# Mutating a minibinder against the ribonuclease P protein component

The target is the ribonuclease P protein component from Acidobacteriota.

Target sequence: MSGQALPAAERIRRRSDFERVYGKGARARGRFMTLVVLPNGGKVSRLGIAATRKLGSAVERNRAKRLAREVFRRQKVTTSLDVVLIPRREMLDASFPSVEADYRAALERGGRHQPAPPPIGGDGHRRPGRAQGI

Starting binder sequence: NDFKMTPEERKEFLEFMDRVMKNAKKVAPDPEERKEYMLDVLEPMYELYGYPDKETYEEYRKFLESQ

The predicted pose of the binder on its target:
Amino acid sequence: MSGQALPAAERIRRRSDFERVYGKGARARGRFMTLVVLPNGGKVSRLGIAATRKLGSAVERNRAKRLAREVFRRQKVTTSLDVVLIPRREMLDASFPSVEADYRAALERGGRHQPAPPPIGGDGHRRPGRAQGI
Amino acid sequence: NDFKMTPEERKEFLEFMDRVMKNAKKVAPDPEERKEYMLDVLEPMYELYGYPDKETYEEYRKFLESQ
Repeated sequence: MSGQALPAAERIRRRSDFERVYGKGARARGRFMTLVVLPNGGKVSRLGIAATRKLGSAVERNRAKRLAREVFRRQKVTTSLDVVLIPRREMLDASFPSVEADYRAALERGGRHQPAPPPIGGDGHRRPGRAQGI
Repeated sequence: NDFKMTPEERKEFLEFMDRVMKNAKKVAPDPEERKEYMLDVLEPMYELYGYPDKETYEEYRKFLESQ
């Protein structure tokens, strides 16, 4: 079992949400991770963790996921963000304070380059009204 | 399963990866860093979500390796 899980509302789980963040988000590379960060226009920030077999064993991937959830939980921000965290191998051997500092710095860099959050209303259709009504 | 994407689904995947490539060029101007970035998107999508299908994944991976 993994460590303490995030509430479902704080997790990015759908493929389409990962695609949106990867395609539109601001990337910030850190020493131990890469973040892709996109304002979500909602009430809560969400975390997605892209830990694959390239990172290591199942145990190592679960450790990276636990670290990612903990730094996400500790580092509250005022803007609600969708954050995709891609662990680097070096994260597995780093102290937690180093990982936390790296996450915070990367998050700040990603936040500085944010476009305005996507509009929530008025863009339901792709054709006439939305195209110019944002 | 050897499930295959429709031509429309394949097109949507390629358009998605094109957007990722454009972003990668802004943040990772070094070709090797850019390739690593593209793989950091492709590999989790395939491994964790089964997207794209195997044939498209293998073709796109070869494209990245060929520069």

All structures and binding outcomes described here are predicted by computation, and none is measured.

## Helix 2 and the target's arginines

The first mutant changes Y to R at position 37 of the binder, where the tyrosine rests against target R27. Predicted binding strength stays about level, so the starting sequence remains the working design. The arginine still touches target R27, bringing two positive charges together, while binder E43 gains a salt bridge to target K54. Gains and losses may roughly cancel.

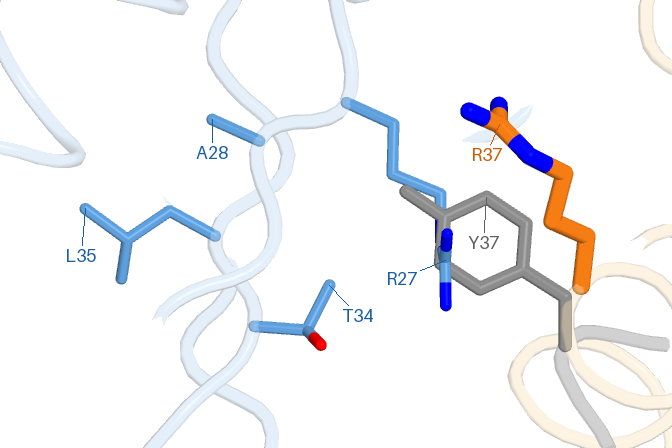
Y to R at position 37, with the old side chain gray, the new one orange, and target R27, A28, T34 and L35 blue. In every panel, a dashed line is a polar contact in that particular model; the description keeps to bonds found in a majority of the models.

The next mutant combines F to Y at position 16 with E to F at position 47. Binder F16 lies against target E19 and Y22. Binder E47 touches target T52 and holds target R53 through a salt bridge and a hydrogen bond to its backbone. The computed verdict is strongly destabilizing for binding, and both mutations are dropped. The binder cannot be placed reliably, so there are no contacts to explain the loss.

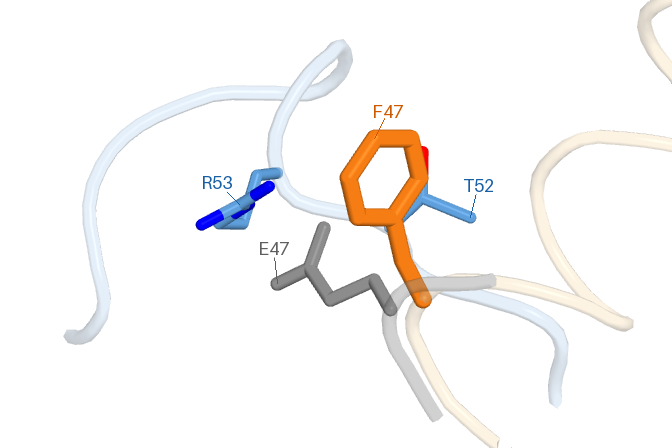
E to F at position 47, beside target T52 and R53.

Another pair changes E to S at position 47, beside target T52 and R53, and Y to R at position 51, a loop residue touching target R15. This mutant is predicted to associate less readily than the working design and is set aside. The serine only grazes target T52, while the arginine pairs with target E19 but sits near the like charge of R15. Either mutation could be responsible.

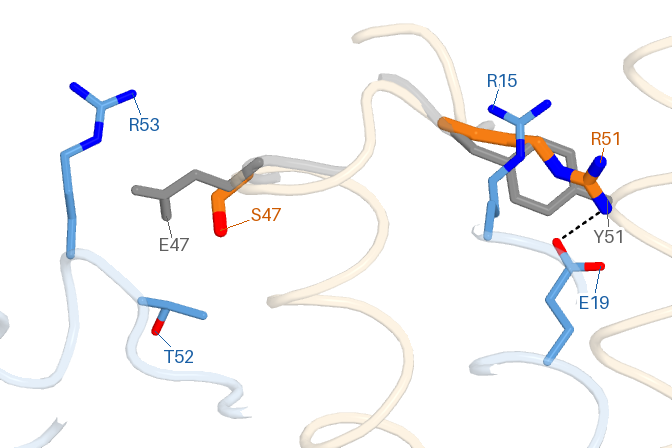
Y to R at position 51 and E to S at position 47, with target R15, E19, T52 and R53.

## The target backbone at R27 and R53

In helix 1, V to Q at position 27 replaces a valine that leans on target R27. Judged against the working design, the modelled hold on the target is firmer, and the mutation is carried forward. The glutamine touches target A26 and hydrogen bonds to the backbone of target G25 and R27. Its amide probably satisfies exposed backbone groups at the start of this strand, which a valine side chain cannot do.

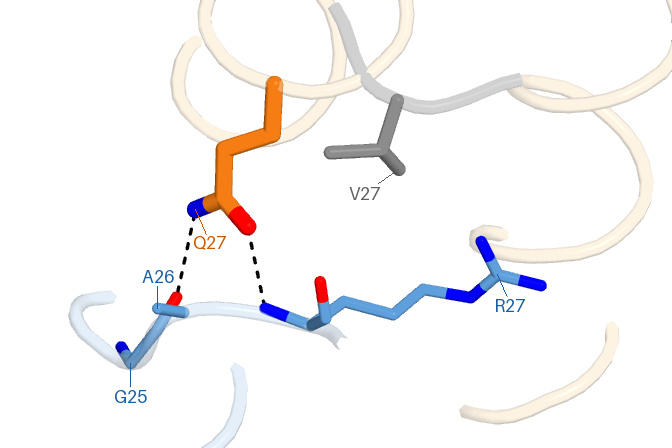
V to Q at position 27, with target G25, A26 and R27.

The following mutant makes Q to M at position 27 and E to S at position 47, replacing side chains that bond to the target backbone at G25, R27 and R53. Together these mutations are expected to make binding much weaker, and neither is kept. Methionine lies against target A26 and R27 without hydrogen bonding, and serine finds no lasting contact. Two polar anchors appear to be lost at once.

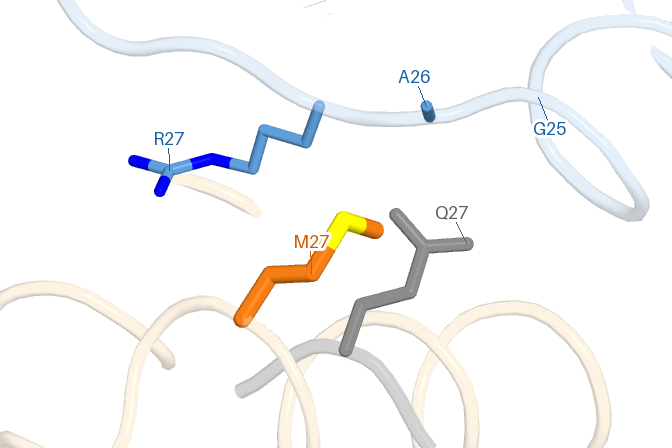
Q to M at position 27, with target G25, A26 and R27.

E to S at position 47 is then made alone, removing the acidic partner of target R53. With serine in place, the binder is predicted to bind worse, so glutamate stays. Serine touches target T52 but is uncharged and probably too short to engage R53. The larger loss in the preceding pair suggests that methionine at position 27 carries its own cost.

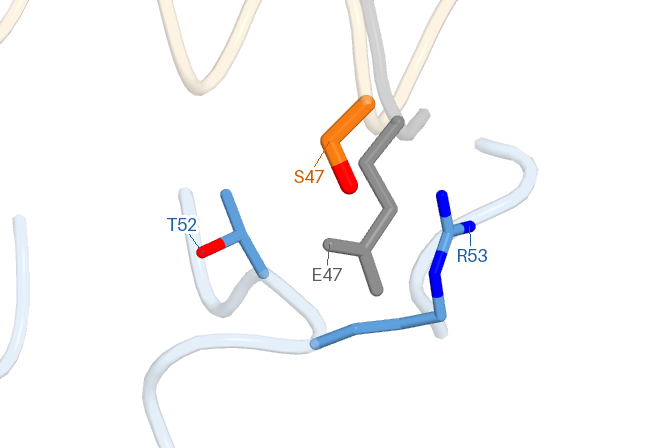
E to S at position 47, with target T52 and R53.

## Along the face of helix 2

The mutation Y to Q at position 49 replaces a tyrosine that contacts target R15 and F18 and hydrogen bonds to the backbone of target R13. Predicted binding strength grows, and the glutamine joins the working design. It keeps the contacts with target R15 and F18 without the hydrogen bond, while binder Y51 now reaches target E19. A slimmer side chain may let its neighbors settle, though the contacts do not fully explain the gain.

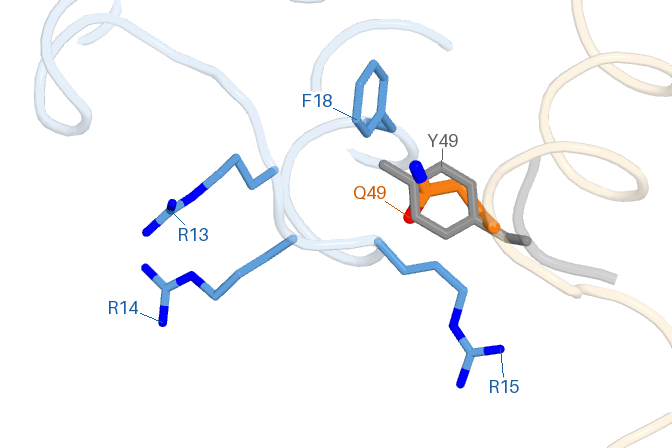
Y to Q at position 49, with target R13, R14, R15 and F18.

Next come E to F at position 33 and Y to Q at position 37. Here binder E33 only brushes target R27 and R29, while binder Y37 touches target R27 and bonds to the backbone of target Y22. The computed verdict is neutral, and the working design is unchanged. Phenylalanine makes no consistent contact, and glutamine retains the one with target R27, suggesting that the tyrosine's hydrogen bond is dispensable.

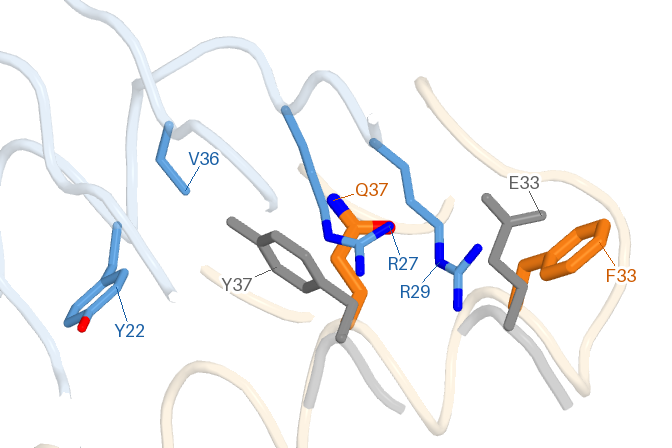
Y to Q at position 37 and E to F at position 33, with target Y22, R27, R29 and V36.

Changing E to T at position 43 replaces a glutamate that forms a salt bridge with target K54. The mutant is predicted to associate less readily than the working design, and glutamate is retained. Threonine touches target T52 instead, and binder Y51 loses contact with target E19. Giving up a negative charge beside this basic stretch is a likely cost.

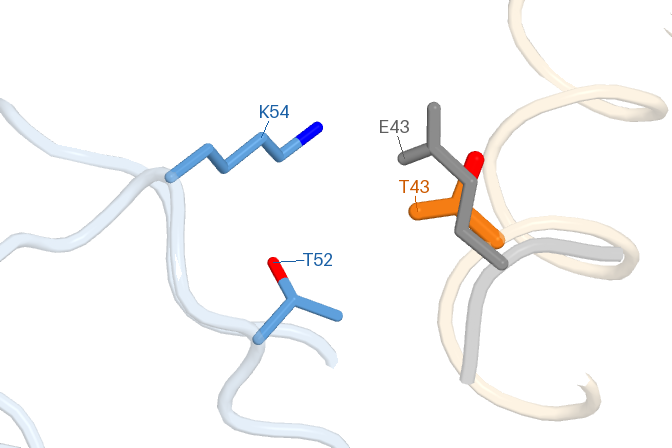
E to T at position 43, with target T52 and K54.

## Around the target helix from R15 to K24

One mutant joins A to I at position 28 with V to A at position 41. Binder A28 scarcely reaches target R27, and binder V41 sits against target Y22. Its modelled hold is firmer than that of the working design, and both mutations are carried forward. Isoleucine now rests on target R27, alanine still meets target Y22, and binder N23 gains a hydrogen bond to that tyrosine's backbone, although the salt bridge from binder E43 disappears. Added bulk at one site and less at the other may seat the binder better, but neither mutation can be credited alone.

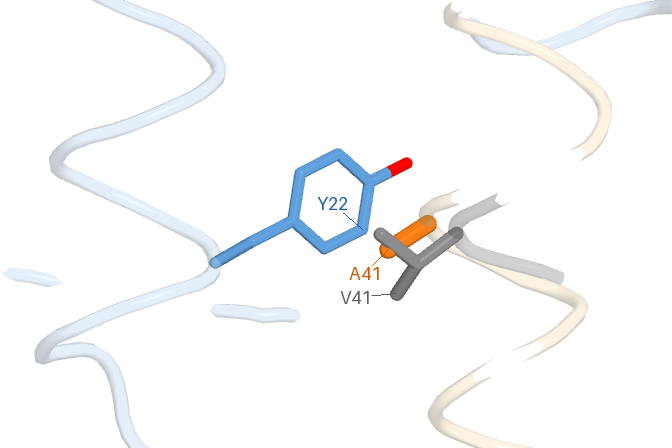
V to A at position 41, beside target Y22.

Q to M at position 49 alters a residue that now touches only target F18. The mutation is expected to make little difference to binding, and glutamine stays. Methionine contacts both target R15 and F18. Since polar and nonpolar side chains fare alike, a flexible, unbulky shape may matter more here than polarity.

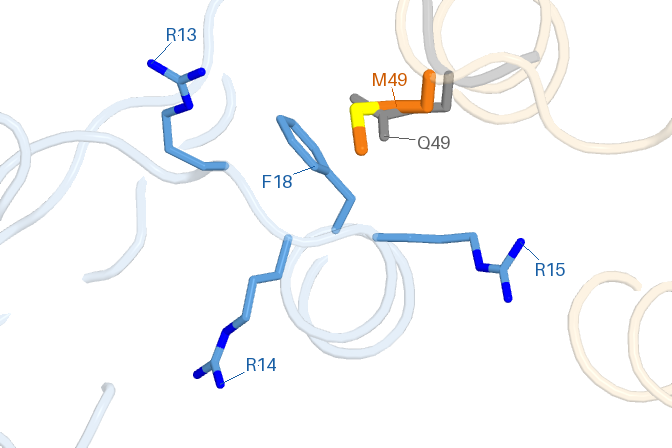
Q to M at position 49, with target R13, R14, R15 and F18.

Y to W at position 51 enlarges the ring lying against target R15. With tryptophan in place, the binder is predicted to bind about as well, and tyrosine is kept. The new ring also reaches target E19, which gains a salt bridge from binder R19. These additions bring no clear benefit, perhaps because tyrosine already covers the target arginine adequately.

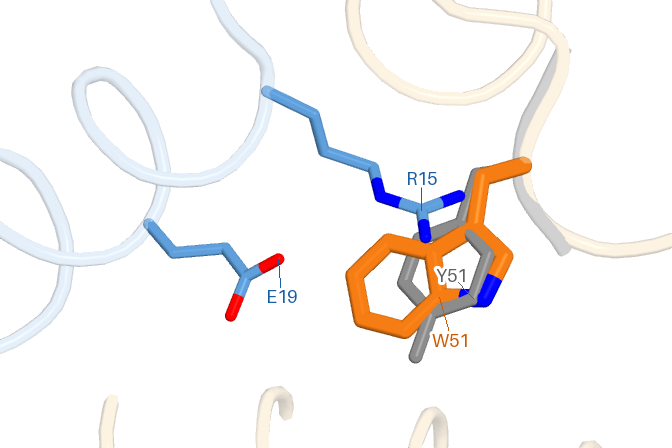
Y to W at position 51, with target R15 and E19.

A to G at position 41 removes the methyl group that meets target Y22. Predicted binding strength shrinks sharply, so alanine remains. Glycine hardly contacts the tyrosine, and binder N23 loses its hydrogen bond to the same residue's backbone. The site seems to need at least a small nonpolar group, and glycine's flexibility may also weaken helix 2.

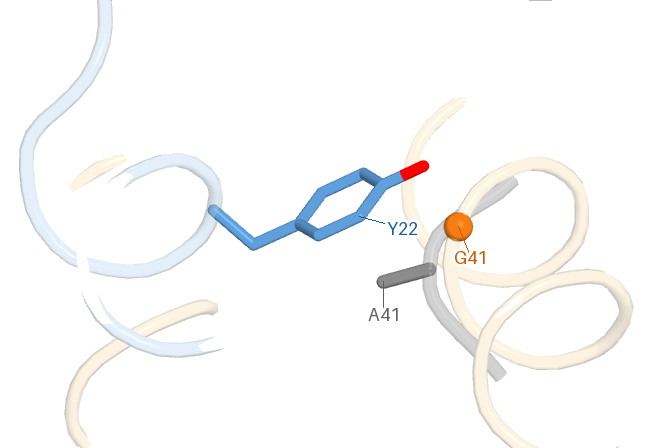
A to G at position 41, beside target Y22.

P to F at position 44 replaces a proline nestled against target A50 and T52. The computed verdict is neutral for binding, and proline stays. Phenylalanine reaches target F18, Y22 and A50, but binder E36 loses its salt bridges to target R27, R29 and R88. Better nonpolar packing may be offset by poorer charge pairing farther along the helix.

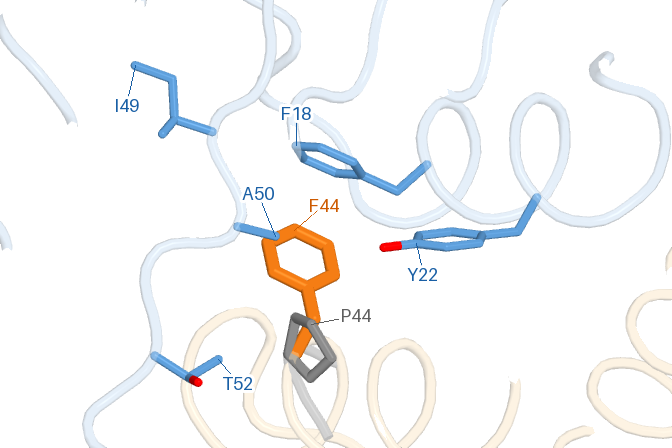
P to F at position 44, with target F18, Y22, I49, A50 and T52.

## The target strand at A26 and loop at T52

Q to R at position 27 replaces the amide that bonds to the backbone of target G25 and R27. This mutant is predicted to associate far less readily than the working design and is discarded. The binder's arginine still touches target A26 but bonds to the backbone of target H113 instead, and binder E33 and E36 each lose a salt bridge. Losing the strand hydrogen bonds probably hurts, as may adding positive charge near a basic surface.

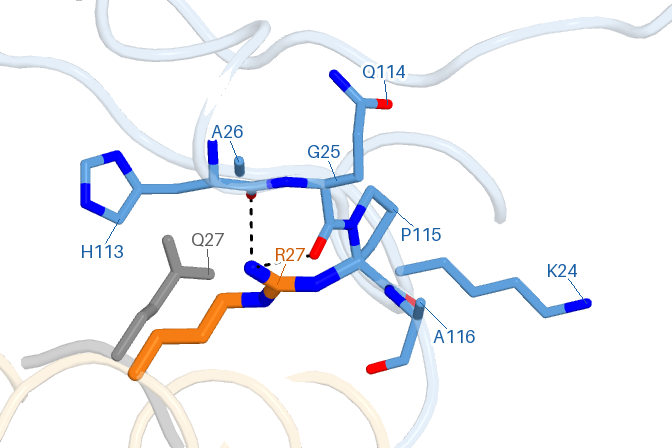
Q to R at position 27, with target residues including K24, G25, A26 and H113.

F to Y at position 16 is now paired with E to V at position 47. Binder F16 touches target E19, and binder E47 grips target T52 and R53. Against the working design, the modelled hold is much looser, and neither mutation is kept. Tyrosine preserves the contact with target E19, whereas valine only skims T52 and makes no bonds to R53. Those missing bonds are a likely cause, given the result with serine alone, though the tyrosine may contribute.

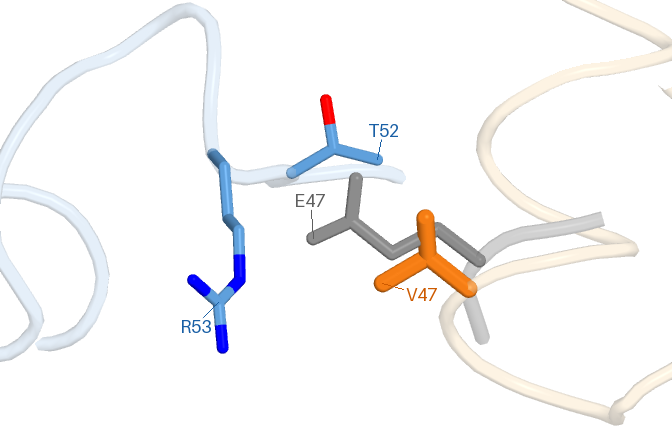
E to V at position 47, with target T52 and R53.

Another mutant combines L to N at position 48 with Y to F at position 51. The leucine lies against target A50 and T52, and the tyrosine against target R15. Binding is expected to be about the same, so the working design stands. Asparagine hydrogen bonds to the backbone of target A51, perhaps compensating for lost packing, and phenylalanine keeps the contact with target R15 without a hydroxyl.

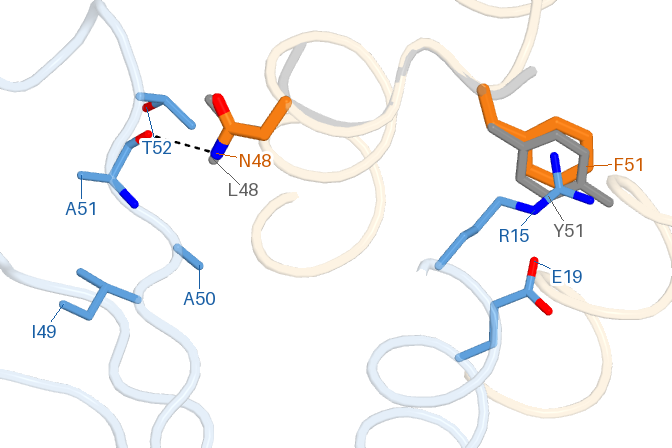
L to N at position 48 and Y to F at position 51, with target residues including R15, A50, A51 and T52.

I to M at position 28 exchanges the loop residue resting on target R27. With methionine in place, the binder is predicted to bind much as before, and isoleucine is retained. Methionine touches the same arginine, although binder Q27 no longer packs against it. Either nonpolar side chain seems able to serve here.

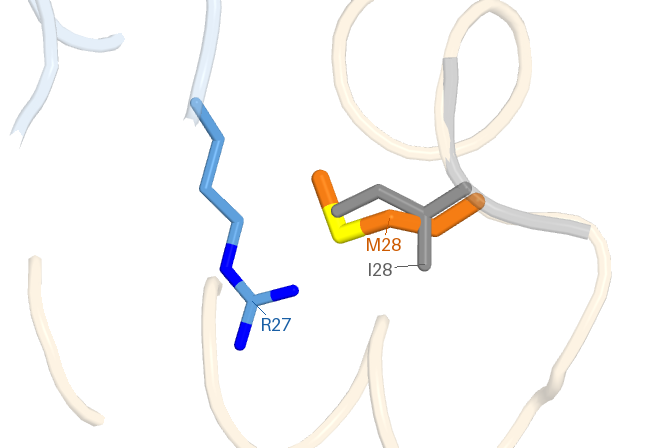
I to M at position 28, beside target R27.

## The interface as a whole

The best design carries V to Q at position 27, A to I at position 28, V to A at position 41 and Y to Q at position 49. It is predicted to bind far better than the starting binder, and its interface is modelled with confidence.

Final binder sequence: NDFKMTPEERKEFLEFMDRVMKNAKKQIPDPEERKEYMLDALEPMYELQGYPDKETYEEYRKFLESQ

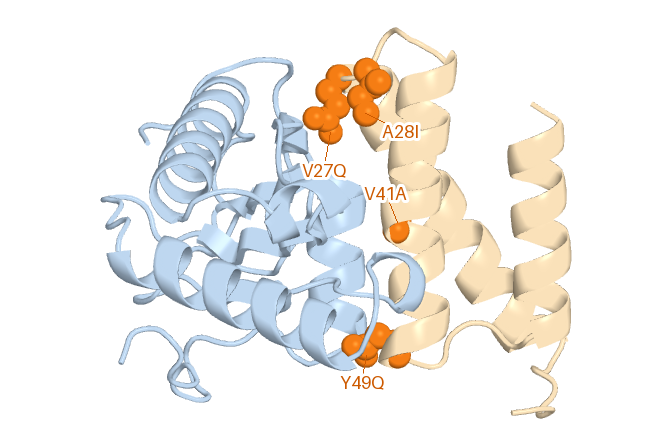
The whole final complex, with the target pale blue, the binder pale orange and the side chains that differ from the start as orange spheres.

The predictions favor two polar anchors on the binder: glutamine at position 27, bonding to the backbone of target G25 and R27, and glutamate at position 47, engaging both the charge and the backbone of target R53. Acidic residues appear to suit this basic surface. Binder E36 pairs with three target arginines, and glutamate is preferred to threonine at position 43, although its salt bridge comes and goes.

Between the anchors, the predictions favor a small nonpolar side chain at position 41 against target Y22, in combination with isoleucine or methionine at position 28 against target R27. Position 49, beside target F18, does better with flexible glutamine or methionine than with tyrosine. Position 51 accepts each aromatic ring tried against target R15, and positions 33, 37, 44 and 48 tolerate the replacements tested without clear gain.

The predictions argue against glycine at position 41, arginine or probably methionine at position 27, and trading the glutamate at position 47 for a short or nonpolar side chain.